# A minibinder on the strands and loops of SFRICE_038216

The binder covered a patch of SFRICE_038216 where strands bearing phenylalanine and methionine side chains met a glycine-rich N-terminal stretch and several short loops. The surface mixed hydrophobic groups with charges and exposed backbone.

Target sequence, possibly one domain of the protein: MSMGGGYCLPSGDEFIFRDTYGGISLMFAANQTTKTLMPNTTFRVLEPASFSVSADRRFLLLAQNVRKIHTHSYLARYTVYDILTT

Starting binder, 94 residues: GLIVKVNGVTLRRSEIAPGGQAEQRIKVDDDTYIVNVHRSLSKDKPRVFVQATDEDDPNVTNPVVVTADKSADVPVKDADGKVKKRLNVSVTAD

Predicted complex (target, then binder):
Amino acid sequence: MSMGGGYCLPSGDEFIFRDTYGGISLMFAANQTTKTLMPNTTFRVLEPASFSVSADRRFLLLAQNVRKIHTHSYLARYTVYDILTT
Amino acid sequence: GLIVKVNGVTLRRSEIAPGGQAEQRIKVDDDTYIVNVHRSLSKDKPRVFVQATDEDDPNVTNPVVVTADKSADVPVKDADGKVKKRLNVSVTAD
């Protein structure tokens, strides 16, 4: 998962990204509209190192407190964030 | 794949596969810009999400969608959030 950019969803119409206000947003490519998934204020409290969205677009899986163990191994705490609380 | 040009200059030699990403530094006049391209996973409607920043003022910007055989202007913002440059990005399906 990347915090420096975004990623495309399998639908081919959706792109998840860090928005200009510092939150997490979803763009729909067909009409270039956006939907806030997590506002900046919540992002600053949770401080996720990475995130992914569930298939039904209801939950974000947040990796927090990521600590590198070995060259290719990590420890992290995971939180499931319900987007409807936004 | 898709070939991406910025102000008429090809971003990279190799094509971008569906779901792929490319990042390239592009000189325009005396400035260097970092262009990030993410190709949609759609095989039916090939398109990319494009973000551009100034190397010296790397500010987060919302992406712009560019579909195959189209072009769009991609804004670059300064530290104050004001648009300082627009880069024309065009996409060609091969």
């Amino acid at each position: 998962m990347s915090m420096g950019g975004g990623y495309c969803l399998p639908s081919g119409d959706e792109f998840i990204f860090r928005d200009t206000y510092g939150g997490i947003s979803l763009m729909f490519a067909a009409n270039q509209t956006t939907k806030t998934l997590m506002p900046n204020t919540t992002f600053r409290v949770l401080e996720p190192a990475s995130f992914s969205v569930s298939a039904d677009r209801r939950f974000l899986l947040l990796a927090q407190n990521v600590r590198k163990i070995h060259t290719h191994s990590y420890l992290a705490r995971y939180t499931v964030y319900d987007i409807l609380t936004t | 794949g898709l070939i991406v040009k910025v102000n008429g200059v090809t971003l990279r030699r190799s094509e971008i596969a569906p779901g792929g990403q490319a990042e390239q530094r592009i000189k325009v006049d005396d400035d260097t810009y970092i262009v990030n391209v993410h190709r949609s996973l759609s095989k039916d409607k090939p398109r990319v999400f494009v973000q551009a920043t100034d190397e010296d003022d790397p500010n987060v910007t919302n992406p712009v969608v560019v579909t195959a055989d189209k072009s769009a202007d991609v804004p670059v913002k300064d530290a104050d959030g004001k648009v300082k440059k627009r880069l024309n990005v065009s996409v060609t399906a091969d």

All structures and effects on binding were computed, not measured. Each step made one or more replacements in the baseline, the best design up to that point.

## The binder's strands and flanking loops

Step 1 was Q21->K, after which the binder was predicted to hold the target more tightly than the starting design did. Neither side chain at this strand 2 position made steady contact with the target, so the interface did not explain the gain. K21 entered the baseline.

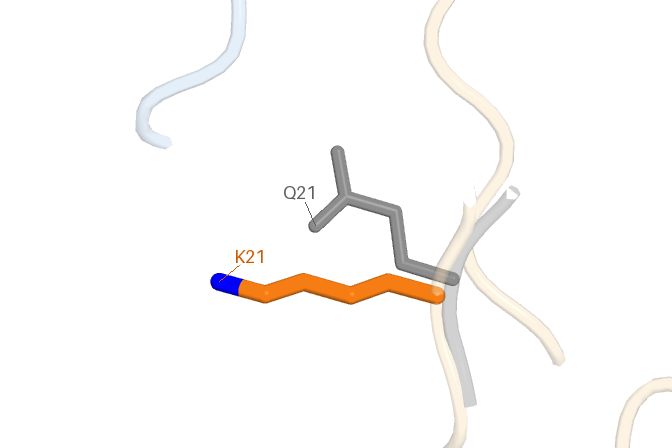
Q21->K, with the old side chain gray and the new one orange; target residues, blue in the close-ups, are too distant to appear here. Each close-up shows one of several predicted models, with close polar atoms joined by dashes; the description keeps to bonds found in a majority of the models.

Step 2 combined S42->R, R47->I and P63->M, and the predicted verdict was an impaired binder. In the binder's loops, R42 lay against target S11 instead of G12, and I47 gave up arginine's salt bridge to target D13 and hydrogen bond to G12. M63 kept proline's partners, target F15, F17 and M27, but neighboring binder N62 lost its hold on F17 and T20. No single replacement could be blamed, and none was kept.

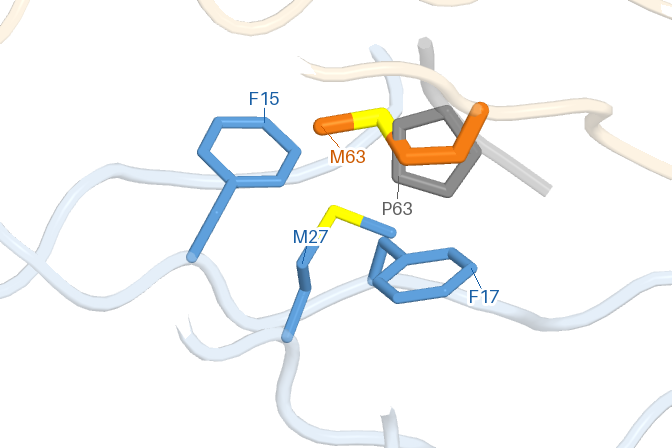
P63->M beside target F15, F17 and M27.

Step 3, N36->S with F49->W and V65->I, probably gave a worse binder by the prediction. On strand 4, W49 added target D13 and E14 to phenylalanine's partners C8, F15, M27 and A29. On strand 5, I65 met target A29 and Q32 as valine had, while position 36 had hardly reached the target to begin with. Binder N62 again lost its hydrogen bond to target T20, and the baseline stood.

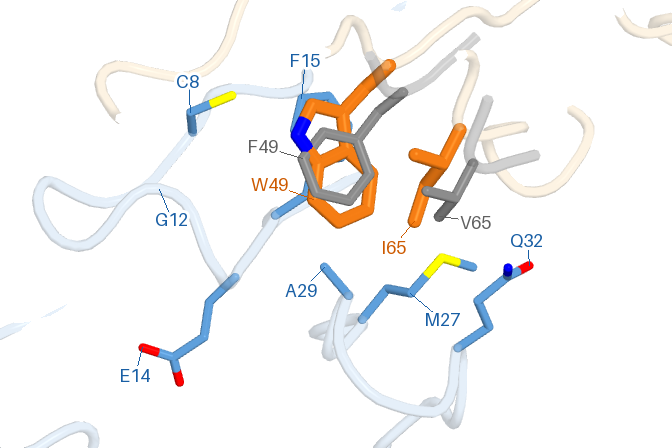
F49->W and V65->I with target C8, G12, E14, F15, M27, A29 and Q32.

After L41->P in step 4, the modelled grip was about as tight as the baseline's. Leucine had rested on target P10, and proline reached C8 and G12 as well. The wider contact brought no evident benefit, so L41 stayed.

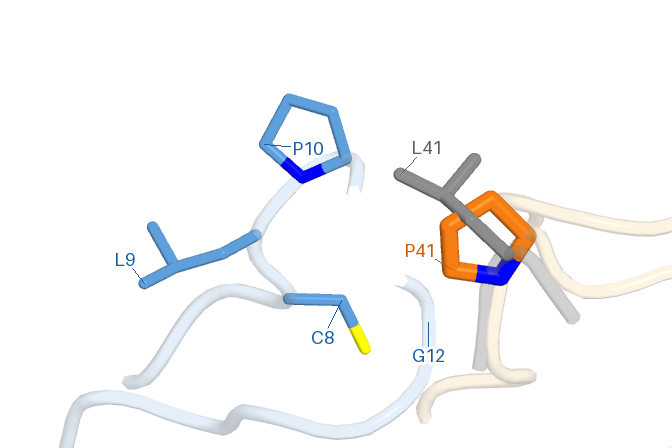
L41->P near target C8, L9, P10 and G12.

Step 5 tried F49->W alone, and the binder was predicted to be impaired. Tryptophan spread onto target D13 and E14 but left M27, and binder S42 came away from target G12. The larger double ring may have fitted poorly in a space that accommodated phenylalanine, which was retained.

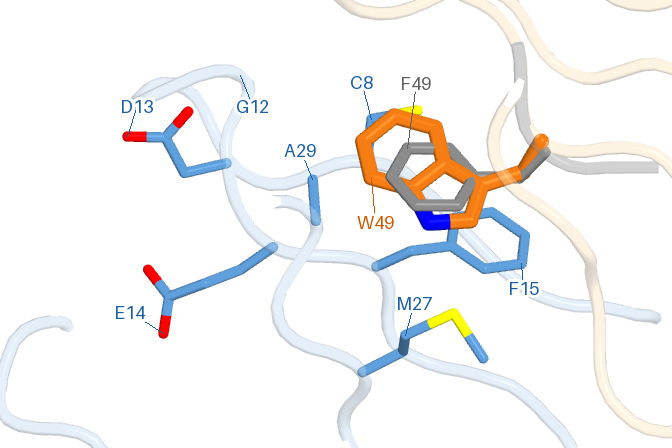
F49->W among target C8, G12, D13, E14, F15, M27 and A29.

## The loop across the target's phenylalanines

Step 6 brought together R39->Q, Q51->D and N62->I, and the result was expected to bind far worse. No reliable bound arrangement emerged, so the new contacts were unknown. The strand residues R39 and Q51 had only grazed the target, whereas N62 had lain against target F17 and T20 and hydrogen-bonded to the T20 backbone. An isoleucine side chain cannot form that bond, which offered one possible explanation. All three were dropped.

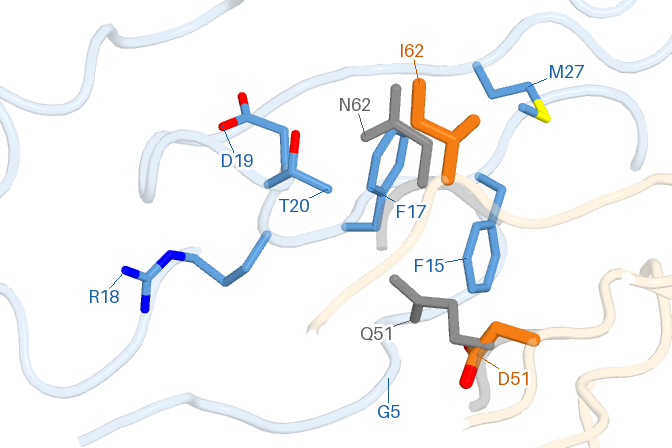
N62->I and Q51->D with target G5, F15, F17, R18, D19, T20 and M27.

After P63->G in step 7, the binder was predicted to hold on far more loosely, again without a trustworthy placement. Proline had sat on target F15, F17 and M27. Glycine probably cost both that hydrophobic contact and the stiffness a proline ring gives a loop. P63 remained.

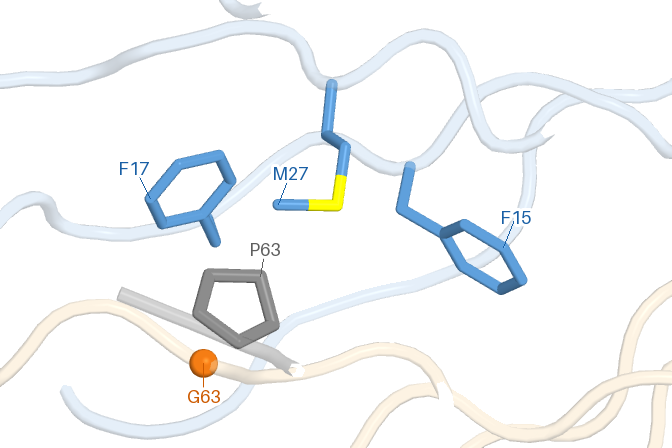
P63->G opposite target F15, F17 and M27.

Step 8 was N59->P, and the computed verdict was an improved binder. Asparagine had lacked a steady partner, but proline settled against target R18 and D19. The binder shifted, gaining a hydrogen bond from its Q51 to the target R18 backbone and losing one from its R47 to target G12. A stiffer loop with a new packing surface plausibly favored this position. P59 was carried forward.

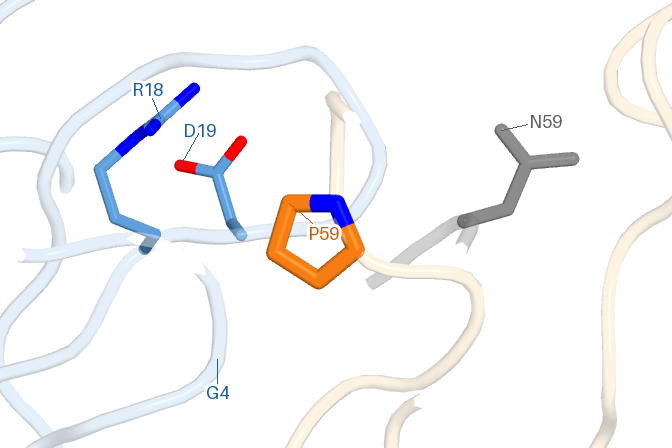
N59->P near target G4, R18 and D19.

## The rim of the interface

Step 9 paired S42->R with V65->A, which the prediction marked as probably a better binder. Serine had only brushed target D13, while arginine formed a salt bridge with it. Alanine gave up valine's packing against target M27 and Q32, kept A29, and made a backbone hydrogen bond to Q32, perhaps because a smaller side chain let the strand approach. Both joined the baseline, though their contributions could not be separated.

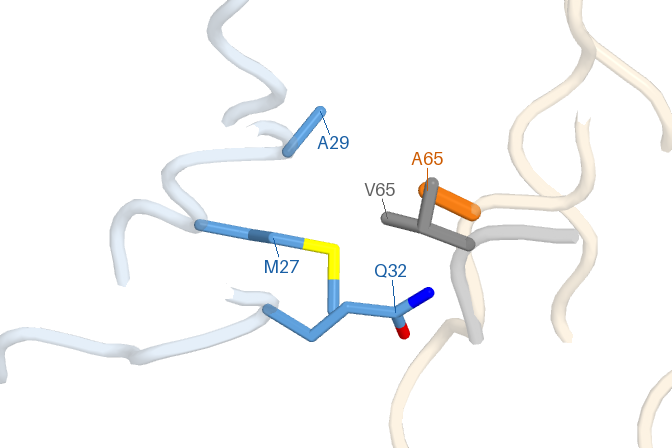
V65->A beside target M27, A29 and Q32.

After K77->L in step 10, predicted binding was about as tight as before. Both side chains lay against target T20 from strand 6, suggesting that the contact needed only a stretch of hydrocarbon and not lysine's charge. K77 was left in place.

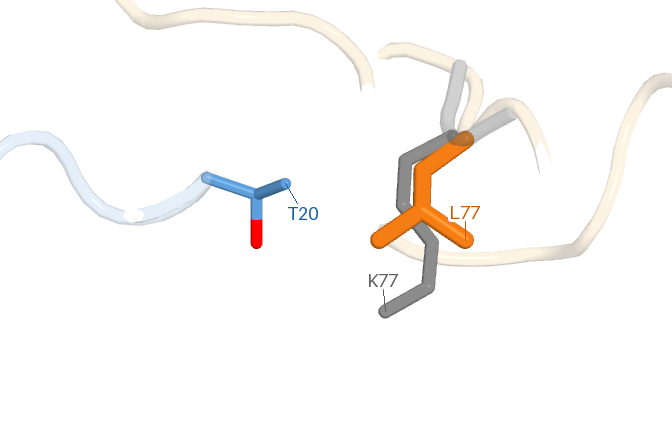
K77->L next to target T20.

Step 11 made D57->G, P59->Y and A65->V, and was computed to impair the binder. Glycine removed the salt bridge to target R18 and the contact with M3. Y59 still touched R18 and added a hydrogen bond to the target G4 backbone, while V65 kept the backbone bond to target Q32. The lost charge pair and the loss of proline's stiffness were both plausible causes. The set was discarded.

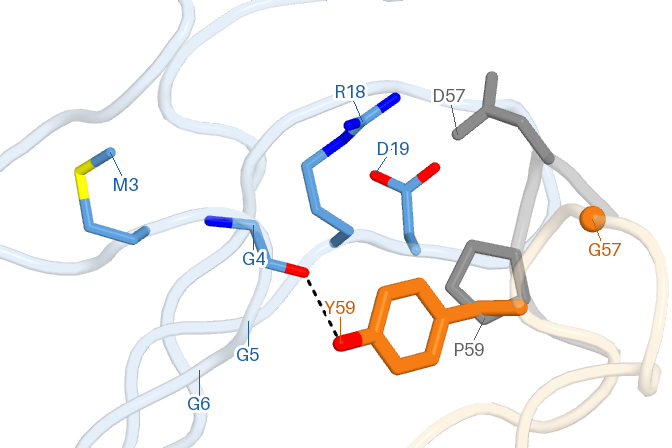
P59->Y and D57->G with target M3, G4, G5, G6, R18 and D19.

Step 12, N36->Y with A65->R, was probably neutral in the model. Y36 leaned on target G4 from strand 3, and R65 added hydrogen bonds to the backbone of target A29 and A30, while binder R47 lost contact with A29. Position 65 thus appeared able to take a long side chain, but neither replacement was adopted.

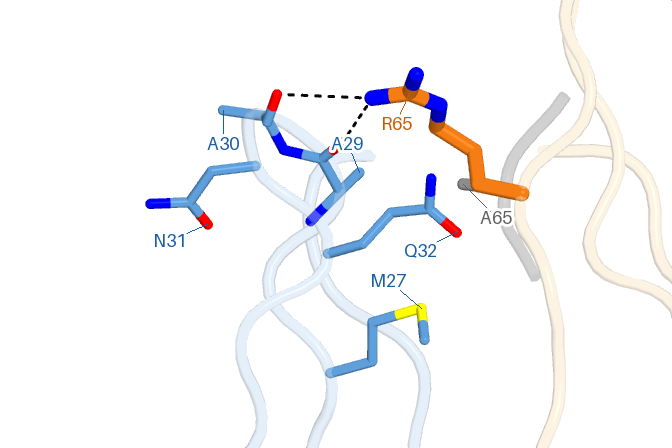
A65->R beside target M27, A29, A30, N31 and Q32.

After E23->R, R47->F and T61->S in step 13, the binder was predicted to hold on more tightly than the baseline did. Position 23 stayed clear of the target, and position 61 still only skimmed target T20. F47 kept the packing against target D13 and A29 without arginine's salt bridge or its hydrogen bond to G12. Nearby, binder R42 lost its own bridge to D13 and met target S11, whose backbone gained a hydrogen bond from binder K45. The rearranged loop may have fitted better, although no replacement was tested alone. All three were carried forward.

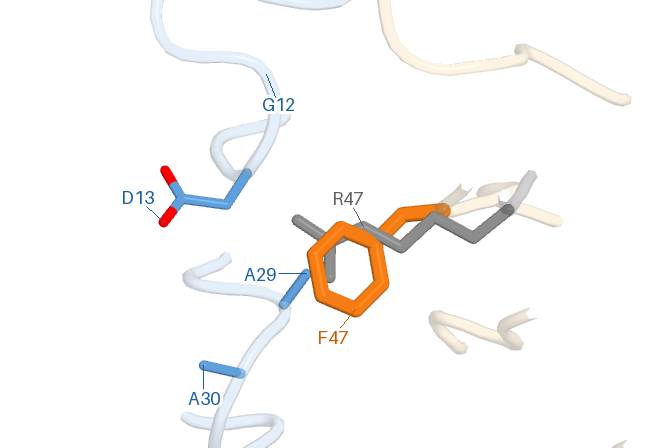
R47->F with target G12, D13, A29 and A30.

Step 14 combined R42->L and P59->Y, and the modelled verdict was an impaired binder. L42 kept target G12 but not S11, and Y59 kept target R18 but not D19. Binder S40 and K45 also lost their hydrogen bonds to the backbone of target G12 and S11. Either loop could have been responsible, and the baseline was unchanged.

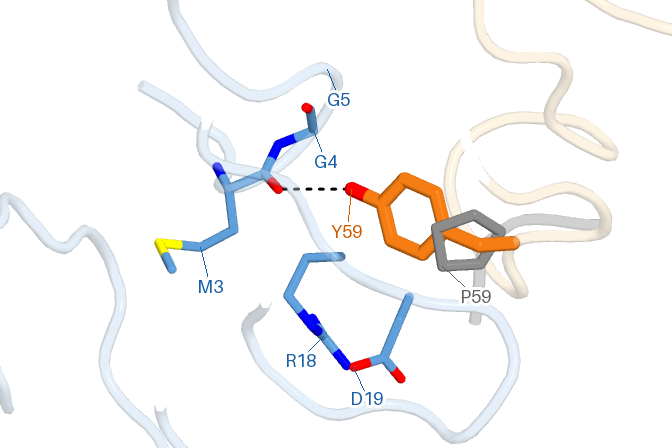
P59->Y near target M3, G4, G5, R18 and D19.

## The central strand and the contact with target P10

Step 15 joined F49->Y, Q51->E and D57->V, giving what was probably a far worse binder by the prediction. Y49 gained hydrogen bonds to the backbone of target G12, D13 and E14. However, E51 traded glutamine's bond to the target R18 backbone for one to G6, and V57 lost the salt bridge to R18. Releasing both holds on that arginine may have outweighed the new bonds. None was kept.

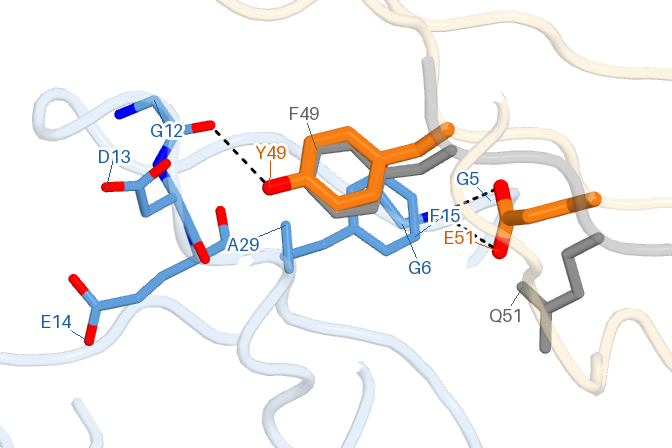
F49->Y and Q51->E with target G5, G6, G12, D13, E14, F15 and A29.

After L41->E and F49->M in step 16, the expected grip was looser than the baseline's. E41 left target C8, L9 and P10, and M49 touched only target F15 where phenylalanine had also reached C8, D13, M27 and A29. A charge beside a nonpolar patch or the loss of a rigid ring might have been at fault. The pair was set aside.

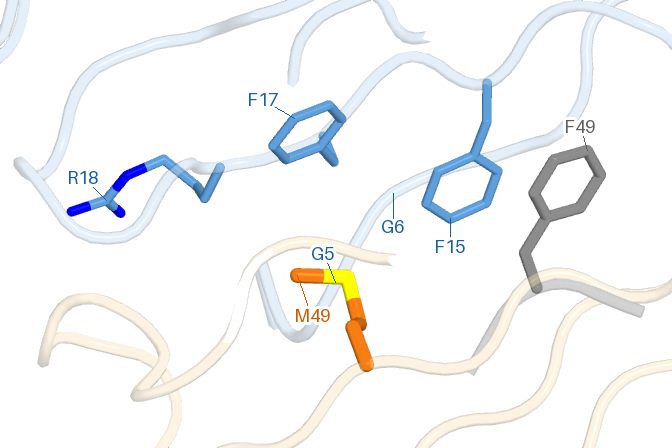
F49->M, with the old binder laid onto the new pose, near target G5, G6, F15, F17 and R18.

Step 17 was F49->H, and the computed verdict was an equivalent binder. Histidine also touched only target F15, and binder K45 lost its salt bridge to target D13. Breadth of contact at position 49 therefore did not explain the outcomes, and a compact flat ring against F15 may have sufficed. F49 stayed.

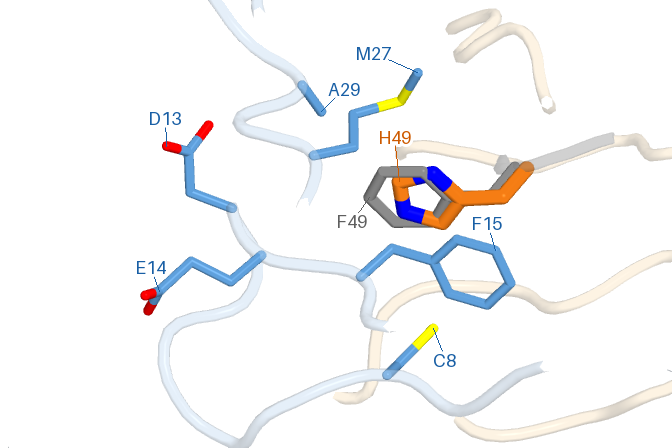
F49->H among target C8, D13, E14, F15, M27 and A29.

Step 18, F49->W with D57->W, was predicted to give a far worse binder. W49 again reached target E14 and left M27, while W57 lay against target G4 and R18 without aspartate's salt bridge. Tryptophan at 49 had been unfavorable alone on an earlier baseline, and the missing charge pair may have deepened the loss. Both were dropped.

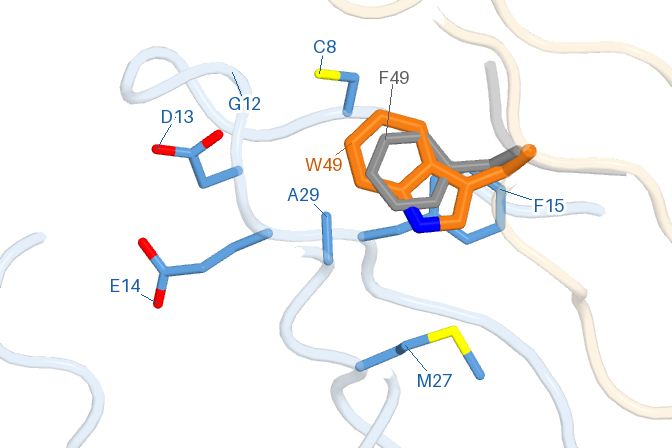
F49->W with target C8, G12, D13, E14, F15, M27 and A29.

After L41->G in step 19, the binder was modelled to hold on about as tightly as the baseline. Glycine lost leucine's contacts with target C8, L9 and P10, which suggested that they contributed little. The loss in step 16 was therefore unlikely to have come from their absence alone. L41 was retained.

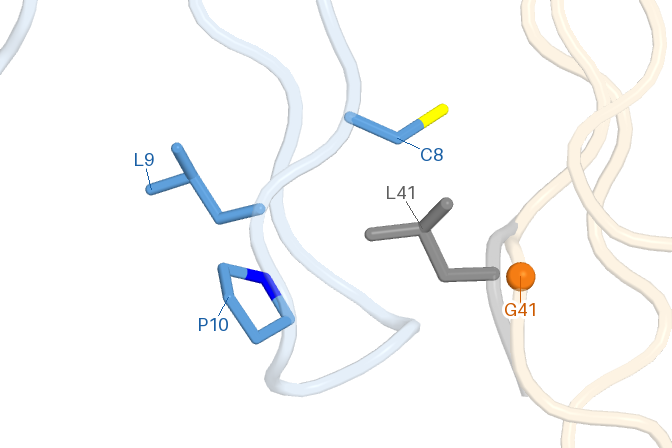
L41->G opposite target C8, L9 and P10.

## The resulting interface

The best design came from step 13 and carried Q21->K, E23->R, S42->R, R47->F, N59->P, T61->S and V65->A. It was predicted to bind far better than the starting design, with a confidently modelled interface.

Final binder: GLIVKVNGVTLRRSEIAPGGKARQRIKVDDDTYIVNVHRSLRKDKPFVFVQATDEDDPPVSNPVAVTADKSADVPVKDADGKVKKRLNVSVTAD

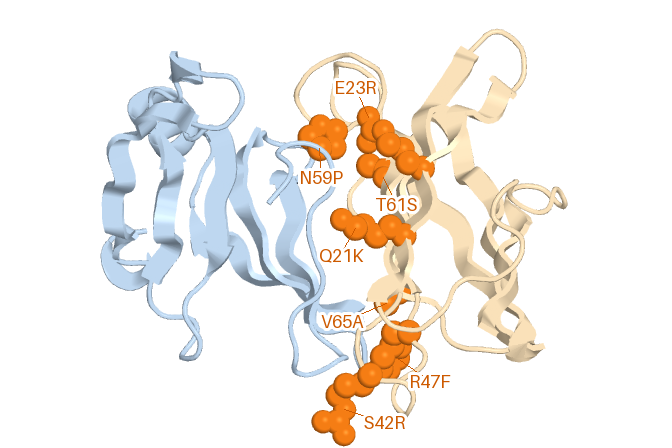
The whole final complex, with the target pale blue, the binder pale orange and the side chains that differ from the start as orange spheres.

The predictions favored compact rings over the target's F15, F17 and M27. Binder P63 covered that patch, with N62 beside it bonding to the target T20 backbone. Position 49 accepted phenylalanine or histidine, but not tryptophan without a penalty. Around target R18, they favored proline at binder 59, a hydrogen-bonding glutamine at 51 and an acidic side chain at 57, although the last two were only ever changed alongside other replacements.

At the target's S11 to D13 loop, the favored design used binder S40 and K45 for backbone hydrogen bonds, K45 for a salt bridge, and R42 and F47 for packing. Alanine at binder 65 sat on target A29, though arginine also appeared tolerable, and positions 41 and 77 had some latitude. The predictions argued against glycine at 63, tryptophan at 49 and combinations that removed the polar contacts with target R18 or T20, and they did not reward extra contacts for their own sake.